Biochemist: What surface does the binder cover on this haloacid dehalogenase from Xylariales? Here are the sequences.

Target: MSSQIGSPRPTQAATVTQQQQQQQQQRRVKAVFFDFMGTCLDWHSSVVRALPQAIPEPIRSAMALDWRQAFFEDIQFRSFQNMPQLDIDAAHRWALLRVLENETYKDHAHRFFRQGCAHANGDGGDFCCVNPAFEDAVRSWHSMSAWPDVLPALRALRETDPELELFVLANGTTRLQLDLARSSGLGEVFAMLFSSELLGVHKPAPDSYGKALGLVRAGPESAVMVAAHAYDTRAARALGFSTVYVHRWTDDRKEDMEAVRRENDCFLGEGGMRGLVGAIESLCRA

Starting binder: MMTLKDFVEMFKKMLKKEKPEESKFIGFVFRLRRKAKKTLSKEEYKKFIDLMSILVSIAEAEER

The predicted pose of the binder on its target:
Amino acid sequence: MSSQIGSPRPTQAATVTQQQQQQQQQRRVKAVFFDFMGTCLDWHSSVVRALPQAIPEPIRSAMALDWRQAFFEDIQFRSFQNMPQLDIDAAHRWALLRVLENETYKDHAHRFFRQGCAHANGDGGDFCCVNPAFEDAVRSWHSMSAWPDVLPALRALRETDPELELFVLANGTTRLQLDLARSSGLGEVFAMLFSSELLGVHKPAPDSYGKALGLVRAGPESAVMVAAHAYDTRAARALGFSTVYVHRWTDDRKEDMEAVRRENDCFLGEGGMRGLVGAIESLCRA
Amino acid sequence: MMTLKDFVEMFKKMLKKEKPEESKFIGFVFRLRRKAKKTLSKEEYKKFIDLMSILVSIAEAEER
């Protein structure tokens, strides 16, 4: 059973060239992956709302920012030590404790602990067991509002290109992503929520992005990573993704924005995700 | 006067007795770290915090 019969040379050559030109003209974005917390979700406002209301709002804002920073520092430490990441809720609990140890918050820390608890007998303080305010604050990371620009932009993107698939690619548990999708109202626009728990690997490890690509049967040349964190866009870019950086005042506060602007294919600044459709269209033509 | 070693040993002892997610364990850790912050140098306190993180990870691995 030989397959050598009947290969017309000129027709095949013209067909191959025509297909190459069509592939070049049809080289489109097929999959867009979104970081979730910060990028799509206004975690700061939600956390501030969940902190004890007896604490003045400017102080609650500072606590929330310090809490997010302490959380990332633990992640970086564990990565540096080649240690497993903590469960996401545990990571937030430890980070909150670190915030409460800051002398800046000394007049407010008591609001997170039970009073008159026998377990602190002999220790000379009111800091016994953590109380419901502590746990409610930790739980609040599971309930977030989207930035107001996000849902309109995602809907517009899907309307512009109905074949385009949108995905979450986020560190944390699958339970967290499900809670966030429900609380934010964004679940309807995403085809899949990829958590680091589901993938078995955390960003920025290359396998995070590679496994997600494989599962959706996309190549990096047809994929975009959208994030408000430079470590994320850099890692995706290293695998060949196109990248859209979205600046959020709450995230990447120590990053060099000139470098970030230069290294990403698109930079969405003051307008937030209002520029998303334009950014994706520009990448489709590249 | 308590040393870095003393603080580490106190934490290890409590970690064997209590689950890290329990409200009284979290409270104990907070009190211990505040005492350590007032007692230890900045450098030793940083080492204590780092050692605590390592010990928690070892304990979780042993439960698995």

Structural biologist: It covers a largely hydrophobic patch of helices and loops, including the target's F77, W94, L97 and F127, with R98 and E101 alongside. The binder uses mainly its second and third helices, and every residue numbered above 64 belongs to the target. Structures and binding effects are all predictions, as none of these binders has been made or assayed.

Biochemist: What do F30Y, R31Q and R34Q do in helix 2?

Structural biologist: The modelled interface deteriorates. Y30 keeps the target's L97, L100 and F113 but loses E101 and F127. Both arginines lay against F127, and R31 also hydrogen-bonded to the target's backbone; the glutamines only graze the surface. The losses converge on F127, though no single mutation can be blamed.

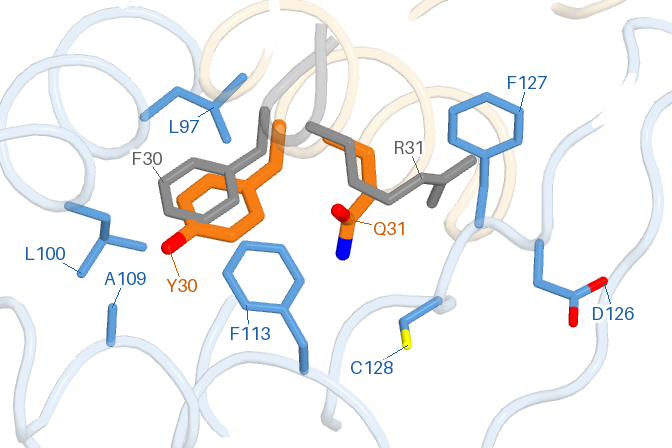
F30Y and R31Q near the target's L97, F113 and F127, with old side chains gray, new ones orange and target residues blue. Here and below, any dashes link polar atoms that lie close in one sampled model; the description keeps to bonds found in a majority of the models.

Biochemist: And I26V, in the same helix?

Structural biologist: It underperforms in silico. Valine touches the same target residues, L97, V130 and F134, but with one carbon fewer it probably fills that hydrophobic hollow less well.

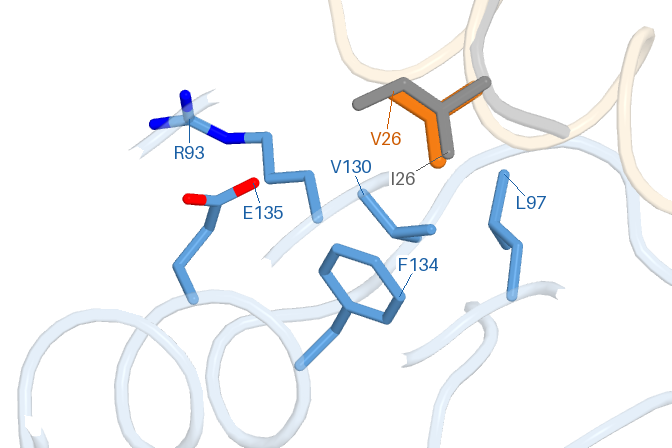
I26V beside the target's L97, V130 and F134.

Biochemist: What about S23D, where helix 2 begins?

Structural biologist: Computed binding is about level, so the parent, our best design so far, stays. Both residues rest on the target's V130 and make a backbone-to-backbone hydrogen bond with it, which needs no particular side chain.

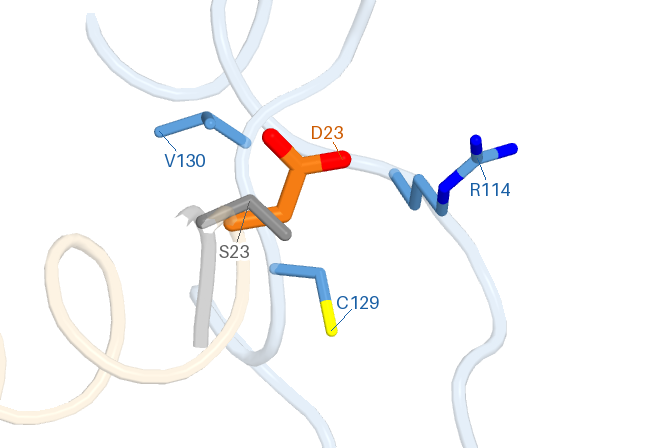
S23D near the target's C129 and V130.

Biochemist: How do E21L and F28R fare?

Structural biologist: The pair is computed to be favorable and becomes the parent. In the loop before helix 2, E21 had no lasting contact, whereas L21 nestles against the target's A90 and W94. Helix 2's position 28 only skims the target before and after. Covering nonpolar surface with leucine is a plausible cause, but the mutations are not separated.

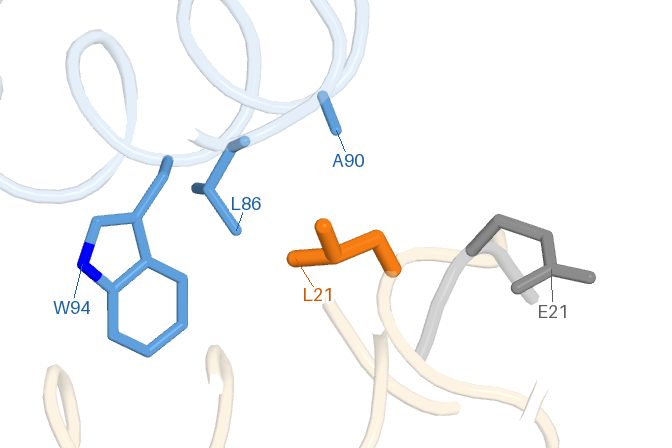
E21L by the target's L86, A90 and W94.

Biochemist: What happens with R31N?

Structural biologist: The modelled interface improves, and we carry it forward. Arginine's salt bridge to the target's D123 goes, but asparagine keeps the packing and backbone hydrogen bond at F127, while adding a bond to D126's backbone and contact with G125. A short amide seems to suit this loop's exposed main chain.

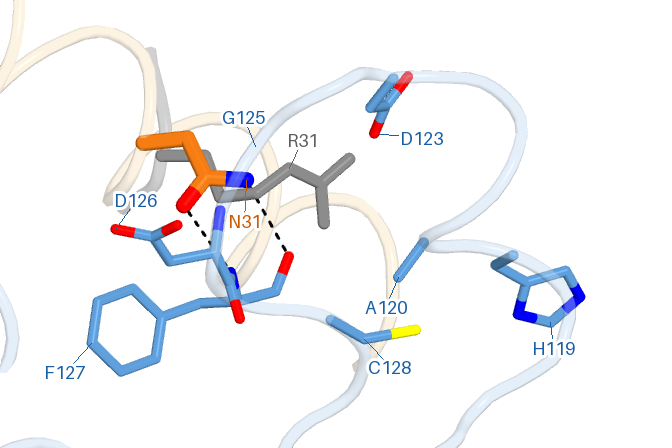
R31N along the target's D123, G125, D126 and F127.

Biochemist: Then N31V with R33V, both in helix 2?

Structural biologist: Computed binding goes down. V31 still touches the target's F127, but its side chain cannot hydrogen-bond to the loop. V33 trades a salt bridge with E101 for packing against L97 and E101. Either polar loss could matter.

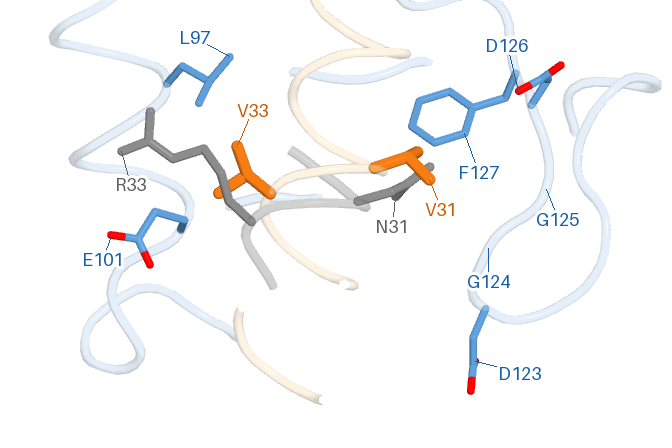
N31V and R33V with the target's L97, E101, D126 and F127.

Biochemist: What does V29K do?

Structural biologist: It is expected to reduce affinity sharply. V29, on helix 2, sits against the target's W94 and L97. With lysine, no reliable binding pose emerges, so I can only infer that this greasy spot rejects a long, charged side chain.

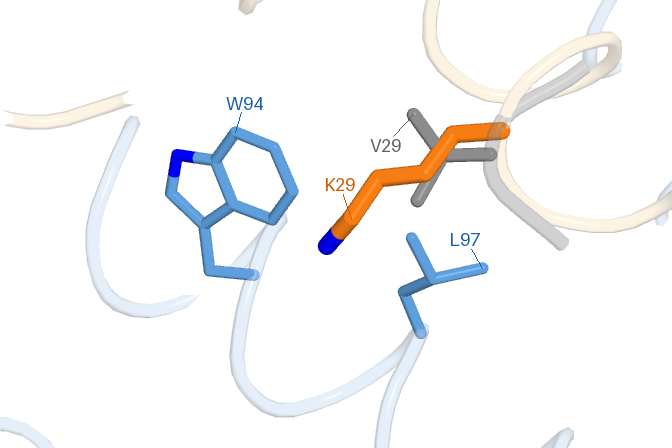
V29K at the target's W94 and L97.

Biochemist: And E22R together with F30I?

Structural biologist: They make little difference in silico, and the parent stands. Loop position 22 only brushes the target either way. I30 keeps all of phenylalanine's partners except A109, including F127, suggesting that an aliphatic side chain can serve here too.

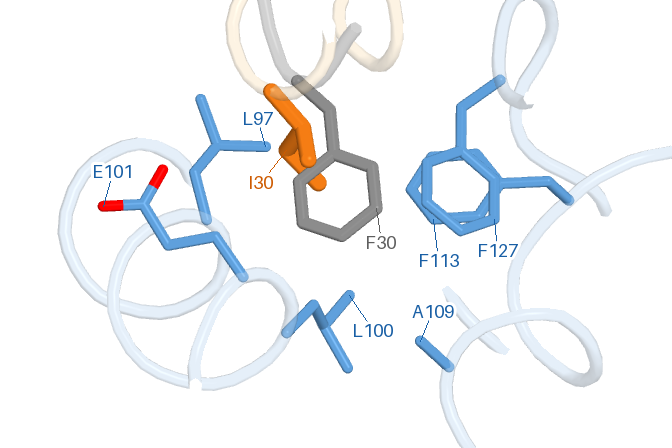
F30I among the target's L97, L100, A109, F113 and F127.

Biochemist: How about R28K, N31S and R34H along helix 2?

Structural biologist: That combination is computed to be unfavorable. K28 lacks the salt bridge that the parent's R28 now makes with the target's D123. S31 retains only the backbone bond to F127, and H34 gives up arginine's packing on that residue. The grip on this loop appears to loosen at several points.

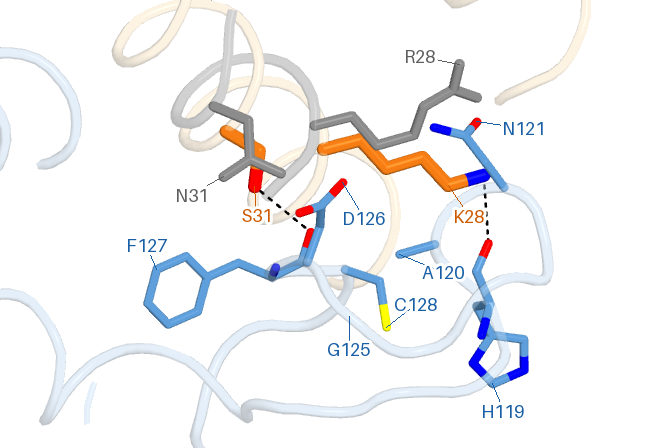
N31S and R28K near the target's N121, D126, F127 and C128.

Biochemist: What comes of K24R, N31Q and Y45R?

Structural biologist: They underperform the parent in silico. In helix 2, R24 keeps the target's C129 but loses H119, and the longer Q31 keeps F127 but loses the D126 bond. In helix 3, R45 forfeits tyrosine's hydrogen bond to E101. Their individual costs remain unclear.

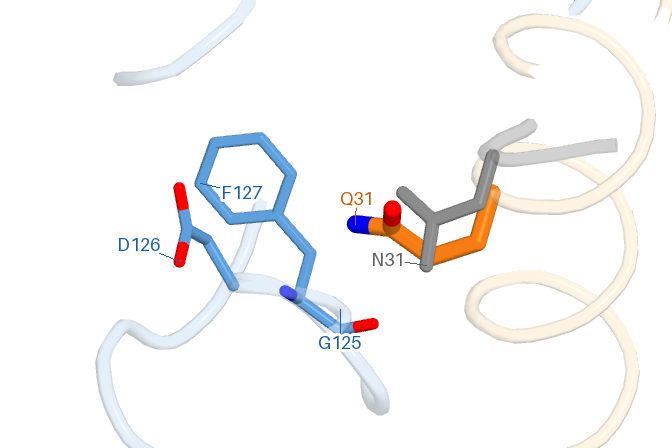
N31Q beside the target's G125, D126 and F127.

Biochemist: And F25R, also in helix 2?

Structural biologist: Predicted binding hardly moves, so it is not kept. F25 scarcely reached the target's W94, while arginine lies against H119 and C128 and pairs with D123. Meanwhile the binder's I26 loses V130 and its V29 loses W94, which may cancel the gain.

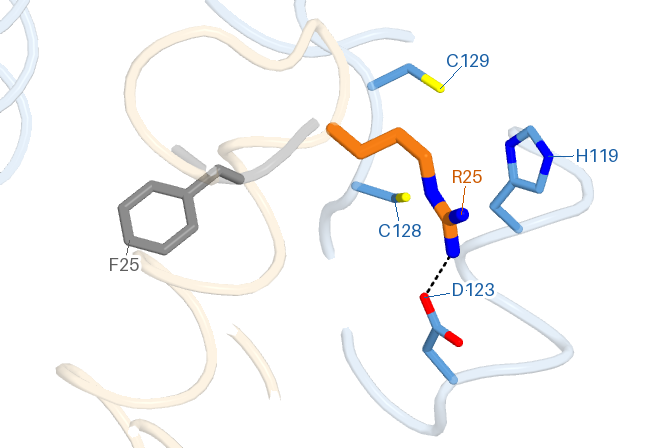
F25R near the target's H119, D123 and C128, with the old binder laid onto the new pose.

Biochemist: What does E60Y do in helix 3?

Structural biologist: It is expected to enhance affinity and joins the parent. Glutamate only skimmed the target's L86 and A90. Tyrosine packs against both and against D87, with which it also forms a hydrogen bond. A ring with a hydroxyl seems to fit this mixed surface better than an acid. The binder's N31 loses its D126 bond, so that bond looks dispensable.

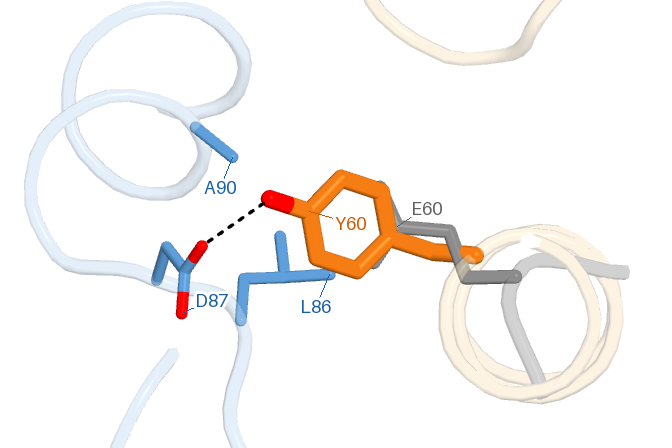
E60Y against the target's L86, D87 and A90.

Biochemist: What about R33N, M52Q and I54Y?

Structural biologist: Computed binding goes up, giving a new parent. N33 replaces the salt bridge to the target's E101 with a hydrogen bond and leaves W94. In helix 3, Q52 still lies on W94 and adds a hydrogen bond to R98, while Y54 keeps M83 but loses F77. The binder's S57 and I58 also settle onto P84. Neutral amides may suit these neighboring opposite charges, but the credit belongs to the set.

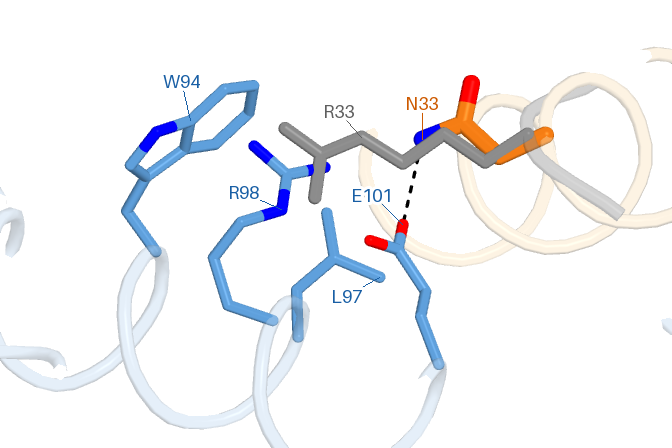
R33N with the target's W94, L97, R98 and E101.

Biochemist: How do I26Y, K35R and Y60K turn out?

Structural biologist: The modelled interface deteriorates badly. Y26 touches the target's R93 and W94 but abandons L97, V130 and F134, probably being too bulky for that hollow. The binder's S23 loses its backbone-to-backbone bond with V130. K60 gives up tyrosine's packing and D87 bond, while helix 2's position 35 remains marginal. Two anchors are disturbed at once.

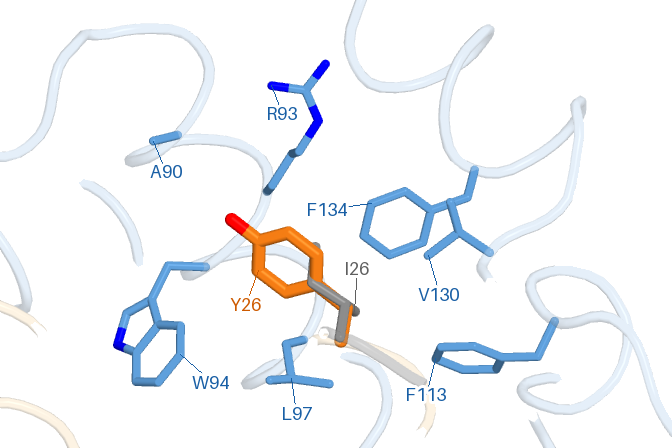
I26Y near the target's R93, W94, L97, V130 and F134.

Biochemist: And E22P with D50E?

Structural biologist: Together they are computed to be unfavorable. Helix 3's position 50 meets the target's F77 with either acid, and position 22 had little contact to lose. However, the binder's L21 loses A90, W94 and its hydrogen bond with R93. Proline may reshape the loop that positions it.

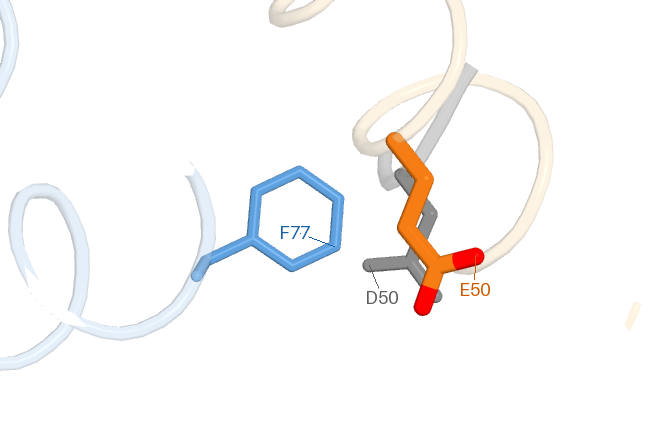
D50E beside the target's F77.

Biochemist: What does Y54T do in helix 3?

Structural biologist: It performs much like the parent in silico, and tyrosine stays. Threonine still touches the target's M83, so the ring seems unnecessary. The binder's S57 and I58 stop packing against P84, with little apparent cost.

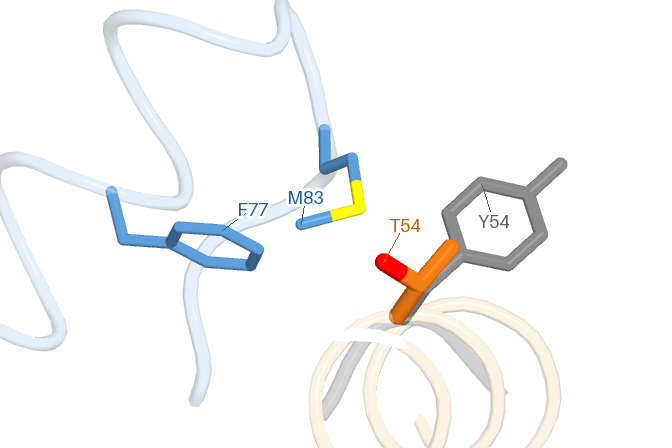
Y54T near the target's F77 and M83.

Biochemist: And I58V, further along that helix?

Structural biologist: Computed binding is essentially unchanged, and the parent is retained. The shorter valine loses isoleucine's contact with the target's P84, which fits the previous round's suggestion that this packing contributes little.

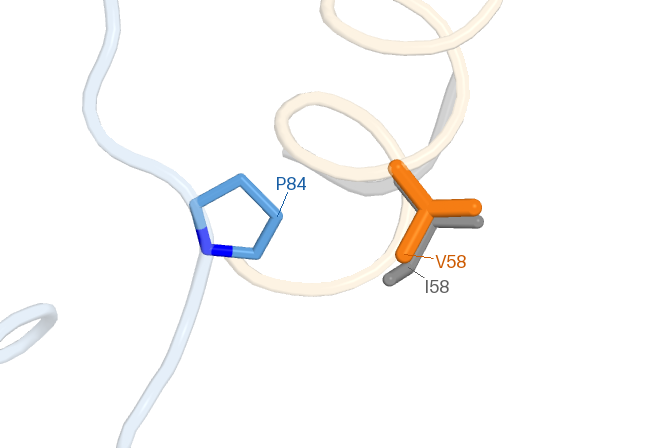
I58V by the target's P84.

Biochemist: Which design comes out best overall?

Structural biologist: The one carrying E21L, F28R, R31N, R33N, M52Q, I54Y and E60Y. It far outperforms the start in silico, and its interface is predicted with confidence.

Its sequence is: MMTLKDFVEMFKKMLKKEKPLESKFIGRVFNLNRKAKKTLSKEEYKKFIDLQSYLVSIAYAEER

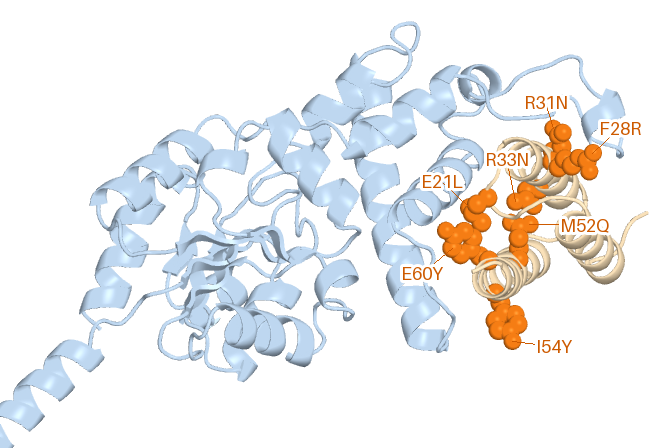
The whole final complex, with the target pale blue, the binder pale orange and side chains that differ from the start as orange spheres.

Biochemist: So what does this target want from a binder?

Structural biologist: The predictions favor a hydrophobic center on helix 2: isoleucine at 26, valine at 29 and phenylalanine, or perhaps isoleucine, at 30, gathered around the target's L97. Around that they favor asparagine at 31 for the F127 loop and tyrosine at 60 for L86, D87 and A90. Leucine at 21 against W94, and amides at 33 and 52 facing E101 and R98, are supported only as parts of combinations. Binder positions 23, 25, 54 and 58 tolerate the alternatives tried.

The predictions argue against lysine at 29 and against shrinking I26. Less certainly, they disfavor tyrosine at 26 or 30, proline at 22, lysine at 60 and mutations that loosen the hold on the target's F127.